User: What chemical problem does this site on pyridoxamine 5'-phosphate oxidase from Sedimentitalea nanhaiensis pose for a 76-residue minibinder?
Target: MFRPKAWIRFGFSVRIKIAWMNLTGSGNETAGHLLEQPRVTLMWCSFTKRPMILRAYGQARTIHTGDDDWTDLAALFPPHRGARQIFDLSVDMVQTSCGYAVPFMKYGGERDTLEHWTADRSDTDIRTYWRDRNARTIDGKPTGVPVS
Starting binder: MDARVFVRRREDELEITIVLRSRVRIVFRFFVPAGDPVEVTVETRDDNRLVVRLKSKRTGRVAELDLPARVRPLLR

Predicted structure:
């Protein structure tokens, strides 16, 4: 069910957007998929004391470097040489569920591997990587990533 | 993992931005109609969950959005 301009969640007319920064790497399939069908589900799970799954559903846009919205949206994130695109989800449904089958997990720390890979590269190297590796999906469809 | 909360007045809306500083790099934005006297709070719960709470000052209605992300309180 879709309601333009205002969504009544929890008794309020509140619009919700969720944006995330996608960093340079070998995969760029979501950018290509959203050009064909912009429907997205984001899911979060509790892995600790109180089980819960949160799902947010909606239509997402892709914002690349140079797009009109880039400067304002990118400012919300820490600067990163590898910042490739922002996905911006306009939420139309939110669901929680019990999550009783989600296992417990202990957090083991963050990997530094991508940060090191990125730090070893210039801005020009990153742009070349986009052109050579990220312009198309694995099945050959365009992603819209800037190639110039 | 940290979170930062910003509030910004736009034309007909109050824009509430919640920035998660995790490796996932996620931002939540809530757009509340400017004419609605809504109180917004952001709380960290046990179990690494963030709760966004909306309360109507007019009706007393409360709604909660329970996000499974841990945040530290903002220092102000």
């Amino acid at each position: 069910m879709f309601r333009p301009k205002a969504w009544i969640r929890f008794g309020f007319s509140v619009r919700i957007k969720i944006a995330w920064m996608n960093l340079t790497g070998s995969g760029n399939e979501t950018a290509g998929h959203l050009l064909e069908q912009p429907r997205v589900t984001l899911m979060w799970c509790s892995f600790t004391k109180r089980p819960m799954i949160l799902r947010a559903y909606g239509q997402a846009r892709t914002i690349h470097t140079g797009d009109d919205d880039w400067t304002d949206l990118a400012a919300l994130f820490p600067p990163h040489r590898g910042a490739r695109q922002i996905f911006d989800l306009s939420v139309d449904m939110v669901q929680t569920s019990c999550g009783y089958a989600v296992p417990f997990m202990k957090y083991g720390g963050e990997r530094d591997t991508l940060e090191h890979w990125t730090a070893d590269r210039s801005d020009t190297d990153i742009r070349t990587y986009w052109r050579d590796r990220n312009a198309r999906t694995i099945d050959g469809k365009p992603t819209g990533v800037p190639v110039s | 993992m940290d979170a930062r909360v910003f509030v910004r007045r736009r034309e007909d809306e109050l824009e509430i931005t919640i920035v998660l500083r995790s490796r996932v790099r996620i931002v939540f934005r809530f757009f509340v109609p400017a004419g609605d006297p809504v109180e917004v709070t952001v709380e960290t719960r046990d179990d690494n969950r963030l709760v966004v709470r909306l309360k109507s000052k007019r009706t007393g209605r409360v709604a909660e959005l329970d996000l499974p992300a841990r945040v530290r309180p903002l220092l102000r």

Reply: The binder must satisfy an exposed strand edge while accommodating both greasy and charged side chains. Its strand spanning R25 to F31 hydrogen-bonds to the target's backbone between R15 and M21. Nearby, the target presents nonpolar F12, I18 and W44 and a positive loop bearing K49 and R50. Every structure and outcome here comes from prediction, with nothing measured. Each variant is compared with the baseline, the best design so far.

User: Evaluate the effect of D47E/R61I on affinity.

Reply: Predicted affinity drops sharply. Binder D47 lies against target K49 and R50, forming a salt bridge with the latter, while binder R61 grazes target G11 and F12. The variant cannot be placed reliably, so neither mutation can be singled out.

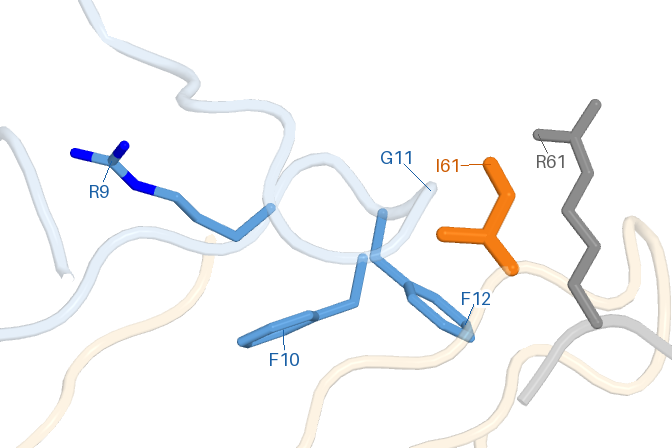
R61I near target R9, F10, G11 and F12, overlaid on the earlier pose, with the old side chain gray, the new one orange and target residues blue. Only one of the repeated predictions is pictured each time, with dashes for its possible hydrogen bonds; only those that persist from model to model count as bonds in the text.

User: Does K55H/R61M weaken binding?

Reply: Yes, greatly, in the prediction. Both original side chains only brush the target around F12, and the variant finds no dependable position. Losing positive charge or putting a nonpolar residue at 61 might matter, but such light contacts explain little.

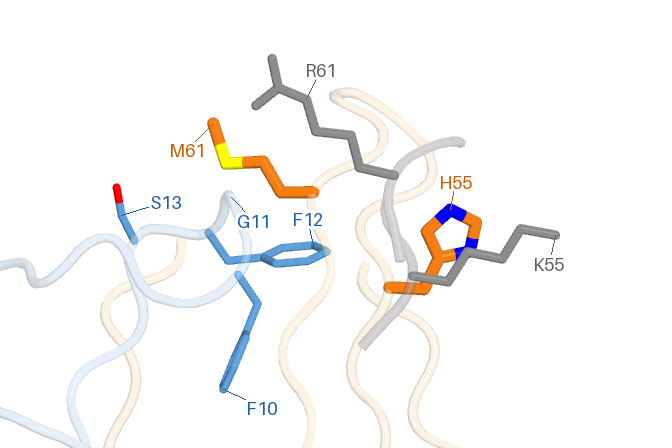
K55H/R61M overlaid on the earlier pose, near target F10, G11, F12 and S13.

User: Does R72N retain, exceed or fall short of the baseline's binding?

Reply: It exceeds it in the prediction and becomes the baseline. R72, in a binder loop, has no consistent partner, and the smaller, neutral asparagine just reaches target M43 and W44. Binder I26 also gains contact with target I18, so the benefit may be indirect.

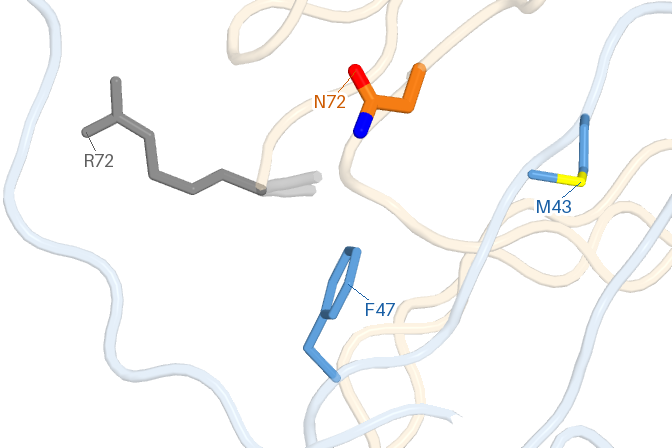
R72N near target M43 and F47, with the old binder overlaid on the new pose.

User: True or false: F31K/R61K/P73L/R76Q would cost the binder some binding.

Reply: True, the predicted loss is large. Binder F31 pairs its backbone with target R15 and rests against R15 and K17. Binder R61 touches target F10, while P73 skims target L42 and R76 has no regular partner. No reliable placement emerges for the variant. Lysine at 31 might be repelled by its positive neighbors, though four simultaneous mutations leave the cause open.

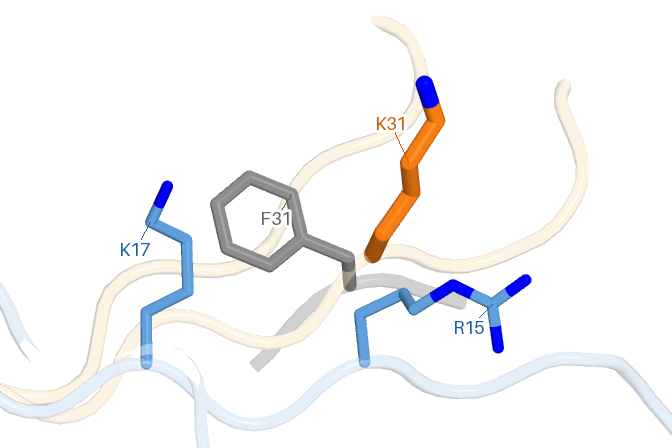
F31K beside target R15 and K17.

User: Assess whether N48D/D66E damages binding.

Reply: It doesn't; predicted binding improves, and both mutations are carried forward. Binder N48 has no lasting contact, whereas D48 hydrogen-bonds to target T48 and the R50 backbone, lies against K49 and forms a salt bridge with R50. Binder D66 only skims target M52 and L54, but the longer E66 rests on M52 and reaches R50 too. Binder D46 also engages K49 and R50. Negative charge gathered around this positive loop plausibly explains the gain, which belongs to the pair.

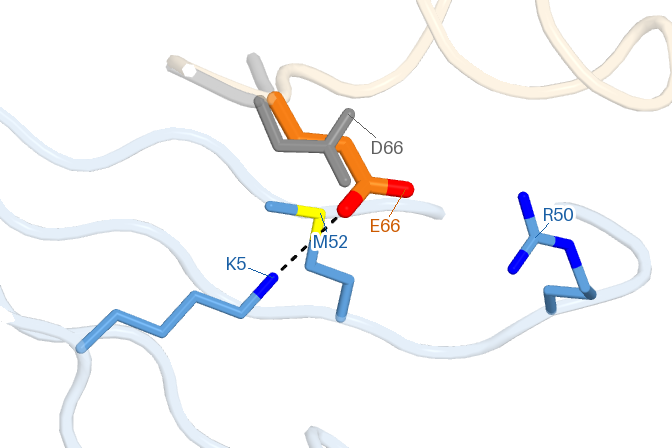
D66E with target K5, R50 and M52.

User: Does R23T/R61K undermine what the baseline does well?

Reply: No, predicted binding keeps pace, and the baseline stands. Neither residue at binder position 23 holds a contact. Lysine at 61 gives up arginine's hydrogen bond to the target F10 backbone, and binder I26 loses target I18, W20 and W44. Those contacts appear dispensable here.

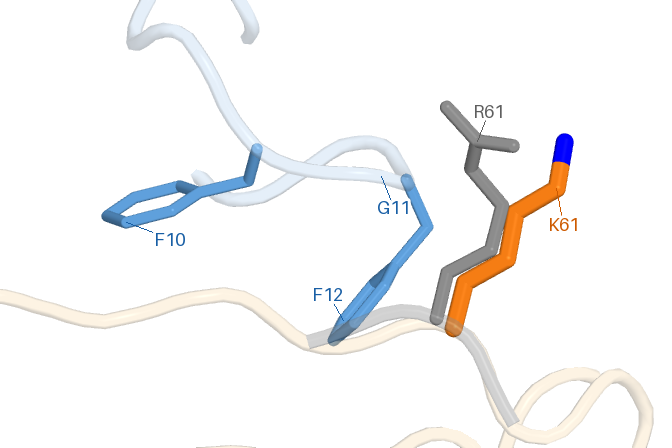
R61K near target F10, G11 and F12.

User: What is the effect of F31E/R61K/L65F/R70P on affinity?

Reply: Predicted affinity decreases. Binder E31 keeps the backbone pairing and adds salt bridges to target R15 and K17, while K61 again lacks the bond to F10. Binder position 65 trades target W7 and L54 for I16, and P70 loses target Y107. Binder F30 and V38 also lose target W7 and F12. The new charge pairs may not repay the disturbed nonpolar contacts.

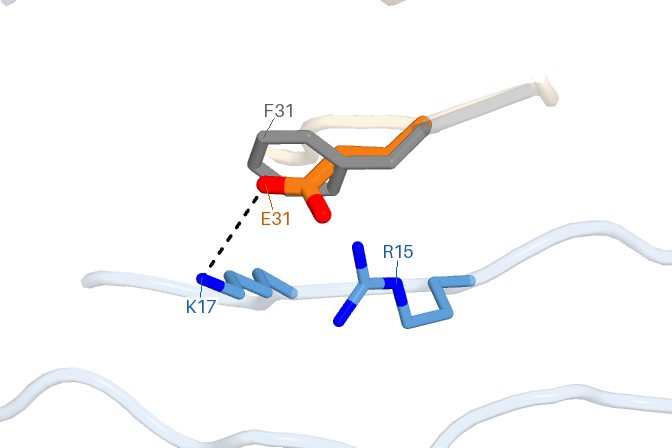
F31E beside target R15 and K17.

User: Does V27I weaken binding?

Reply: No, predicted binding looks unaffected, so the baseline stays. On the binder's pairing strand, both residues hydrogen-bond to the target A19 backbone and nestle against L76 and F77. Isoleucine's extra carbon adds side-chain contact with A19, while binder E66 loses target M52. There seems to be room for either branched residue.

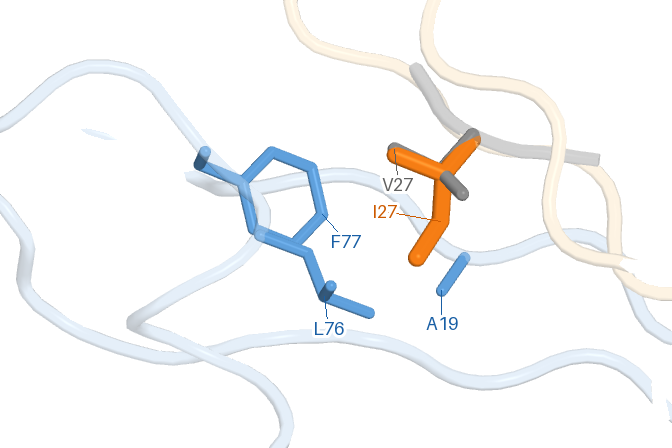
V27I among target A19, L76 and F77.

User: How does N72H compare with the baseline?

Reply: Its predicted binding falls short. Binder N72 lightly touches target Y107, whereas histidine leans on F47. Meanwhile binder I26 loses target I18 and W20, and D48 loses its hydrogen bond to target T48. Since asparagine outperforms arginine too, this loop position may prefer a compact side chain.

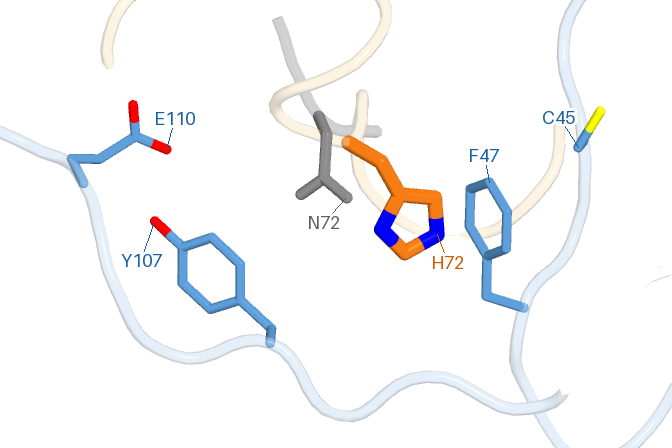
N72H with target C45, F47, Y107 and E110.

User: True or false: E64L/R70K would sacrifice some binding.

Reply: True, a great deal is predicted to go. Binder E64 hydrogen-bonds through its backbone to target W7, but leucine only grazes R3 and W7. Lysine at binder position 70 loses arginine's contact with target Y107, and binder contacts with target F12, W20 and K49 also disappear. Either mutation could be unsettling the fit.

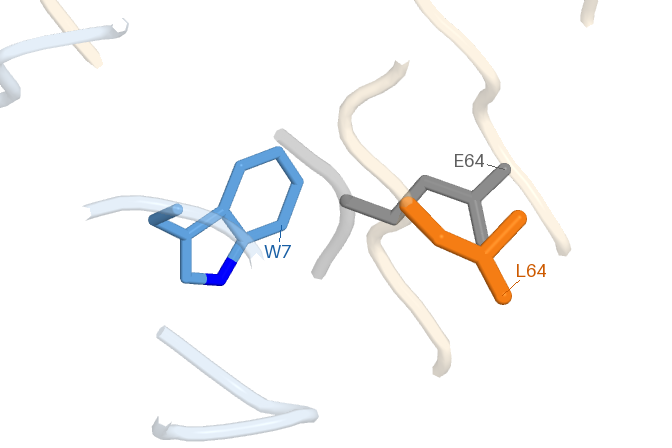
E64L beside target W7.

User: Assess whether I26M/F31L/V32I/E64D damages binding.

Reply: It does; predicted binding suffers badly. Binder M26 still meets target I18, W20 and W44, L31 still meets R15 and K17, and I32 still meets V14. However, D64 loses the backbone bond to target W7, binder F30 loses W7 too, and binder D46 lets go of target K49 and R50. Both replacements of E64 accompany large losses, which suggests it matters, although neither comes alone.

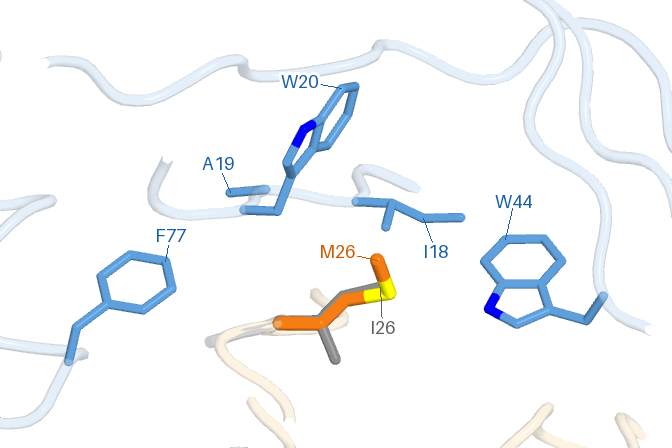
I26M with target I18, A19, W20, W44 and F77.

User: Does V27I/R61K/L67M/V71P undermine the baseline's strengths?

Reply: No, it builds on them in the prediction, and all four mutations enter the baseline. Binder I27 adds contact with target A19, and P71 settles against target Y107, where valine only skims W44. Binder K61 loses the hydrogen bond to target F10, and M67 touches target W44 and L54 more lightly than leucine. V27I and R61K bring no gain in earlier variants, so proline, which can stiffen a loop, or methionine may be responsible, but neither is isolated.

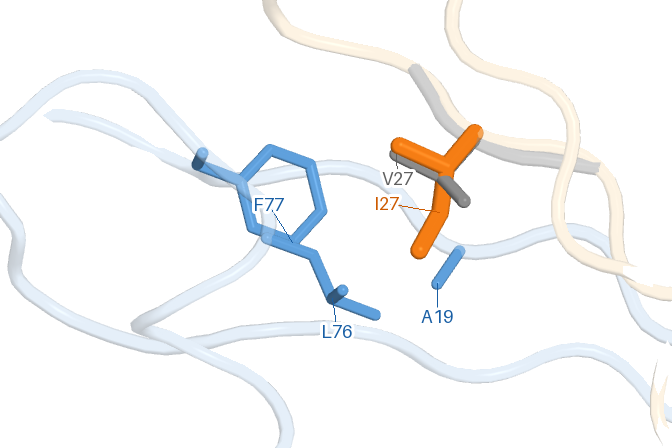
V27I, one of the four mutations, among target A19, L76 and F77.

User: Evaluate the effect of E13I/D48K/A63D/P73W on affinity.

Reply: Predicted affinity falls steeply. The binder shifts position, I13 loses glutamate's salt bridge to target R15, and K48 loses aspartate's whole network with target T48, K49 and R50. Binder D63 leaves target F12 for F10 and a salt bridge with R9, while W73 meets target F47 instead of skimming Y107. Stripping acidic partners from the target's arginines probably outweighs these additions.

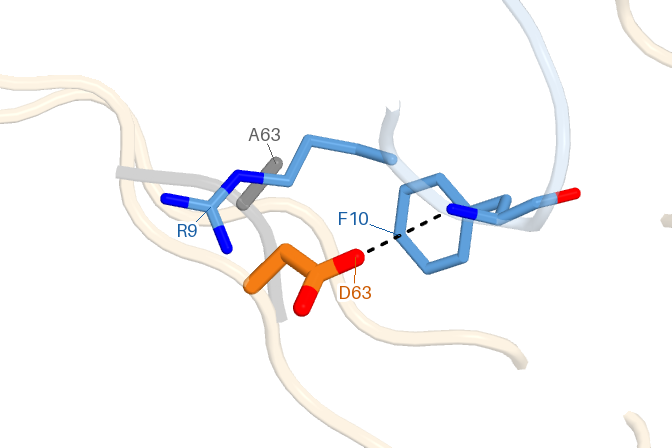
A63D near target R9 and F10, with the old binder overlaid on the new pose.

User: Does E66K weaken binding?

Reply: Yes, the prediction says it does. In this baseline, binder E66 is only loosely in touch with target R50, M52 and L54. Lysine instead hydrogen-bonds to the backbone of target A6 and W7, and binder D48 loses its hold on target K49 and R50, salt bridge included. Reversing the charge likely disrupts the acidic patch facing that loop.

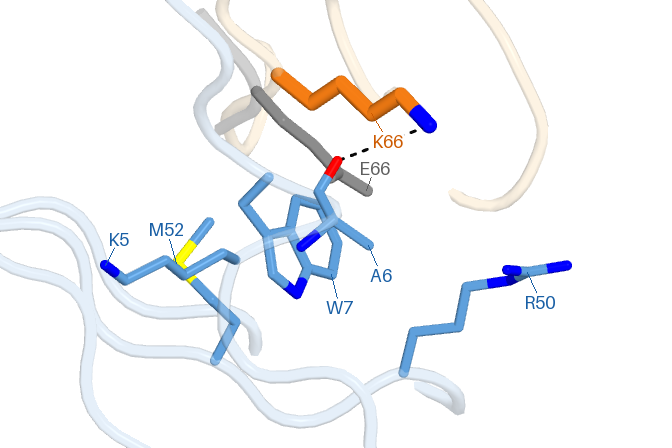
E66K with target K5, A6, W7, R50 and M52.

User: Does F28D/E66A retain, exceed or fall short of the baseline's binding?

Reply: It falls far short in the prediction. Binder F28 sits against target I18 and W44, E66 lies near target R50, and the variant has no trustworthy placement. Burying aspartate against nonpolar residues should be costly, but alanine also removes a negative charge, so both may contribute.

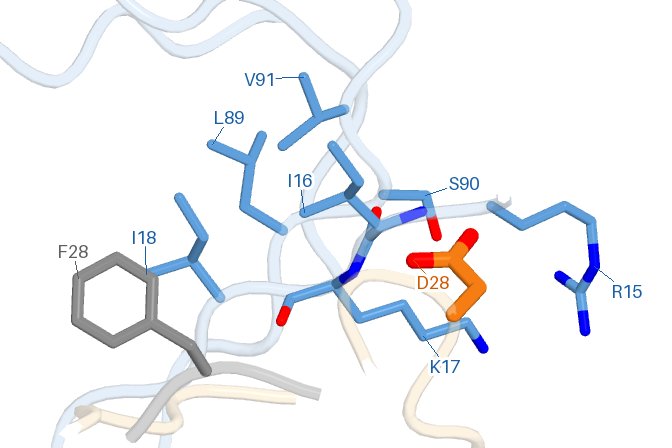
F28D overlaid on the earlier pose, near target R15, I16, K17 and I18.

User: True or false: L54I/S56L would cost some binding.

Reply: False; predicted binding is retained, and the baseline is unchanged. Binder I54 keeps target F12 but loses V14, and L56 touches F12 just as serine does. Binder V32 picks up V14 and K61 picks up F12, while V38 loses F12. Nonpolar contact seems merely redistributed.

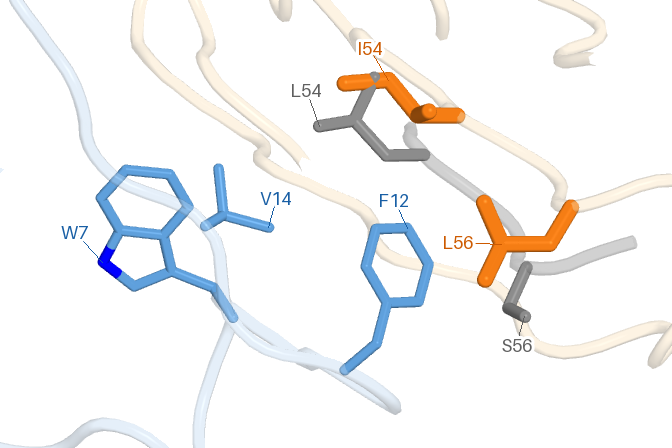
L54I/S56L near target W7, F12 and V14.

User: Which design comes out best, and what does this target want?

Reply: The best carries V27I/N48D/R61K/D66E/L67M/V71P/R72N, with a confidently modelled interface and far better predicted binding than the start.
Final binder: MDARVFVRRREDELEITIVLRSRVRIIFRFFVPAGDPVEVTVETRDDDRLVVRLKSKRTGKVAELEMPARPNPLLR

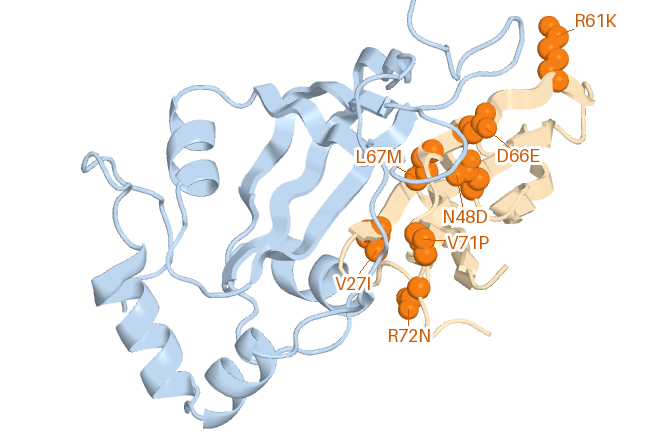
The whole final complex, with the target pale blue, the binder pale orange and side chains that differ from the start as orange spheres.

The predictions favor keeping the binder's strand from 25 to 31 paired with the target's edge. It carries nonpolar side chains: valine or isoleucine at 27 for target L76 and F77, and phenylalanines at 28 for I18 and W44, at 30 for V14 and I16, and at 31 against R15 and K17. Binder V38, L54 and A63 surround target F12, while P68 meets W44 and P71 meets Y107.

Around that core, the predictions favor acidic binder residues at 46, 48 and 66 near target R50 and at 13 for target R15. Binder R29 and R70 pair with target D88 and E110. Asparagine suits position 72, and 61 accepts arginine or lysine.

The clearest things to avoid are lysine at 66 and the bulkier histidine or arginine at 72. Combined mutations also caution against lysine at 48, charge at 28 or 31, nonpolar residues at 61, and replacing E64 or R70. A new salt bridge does not guarantee better predicted binding when established contacts are lost along with it.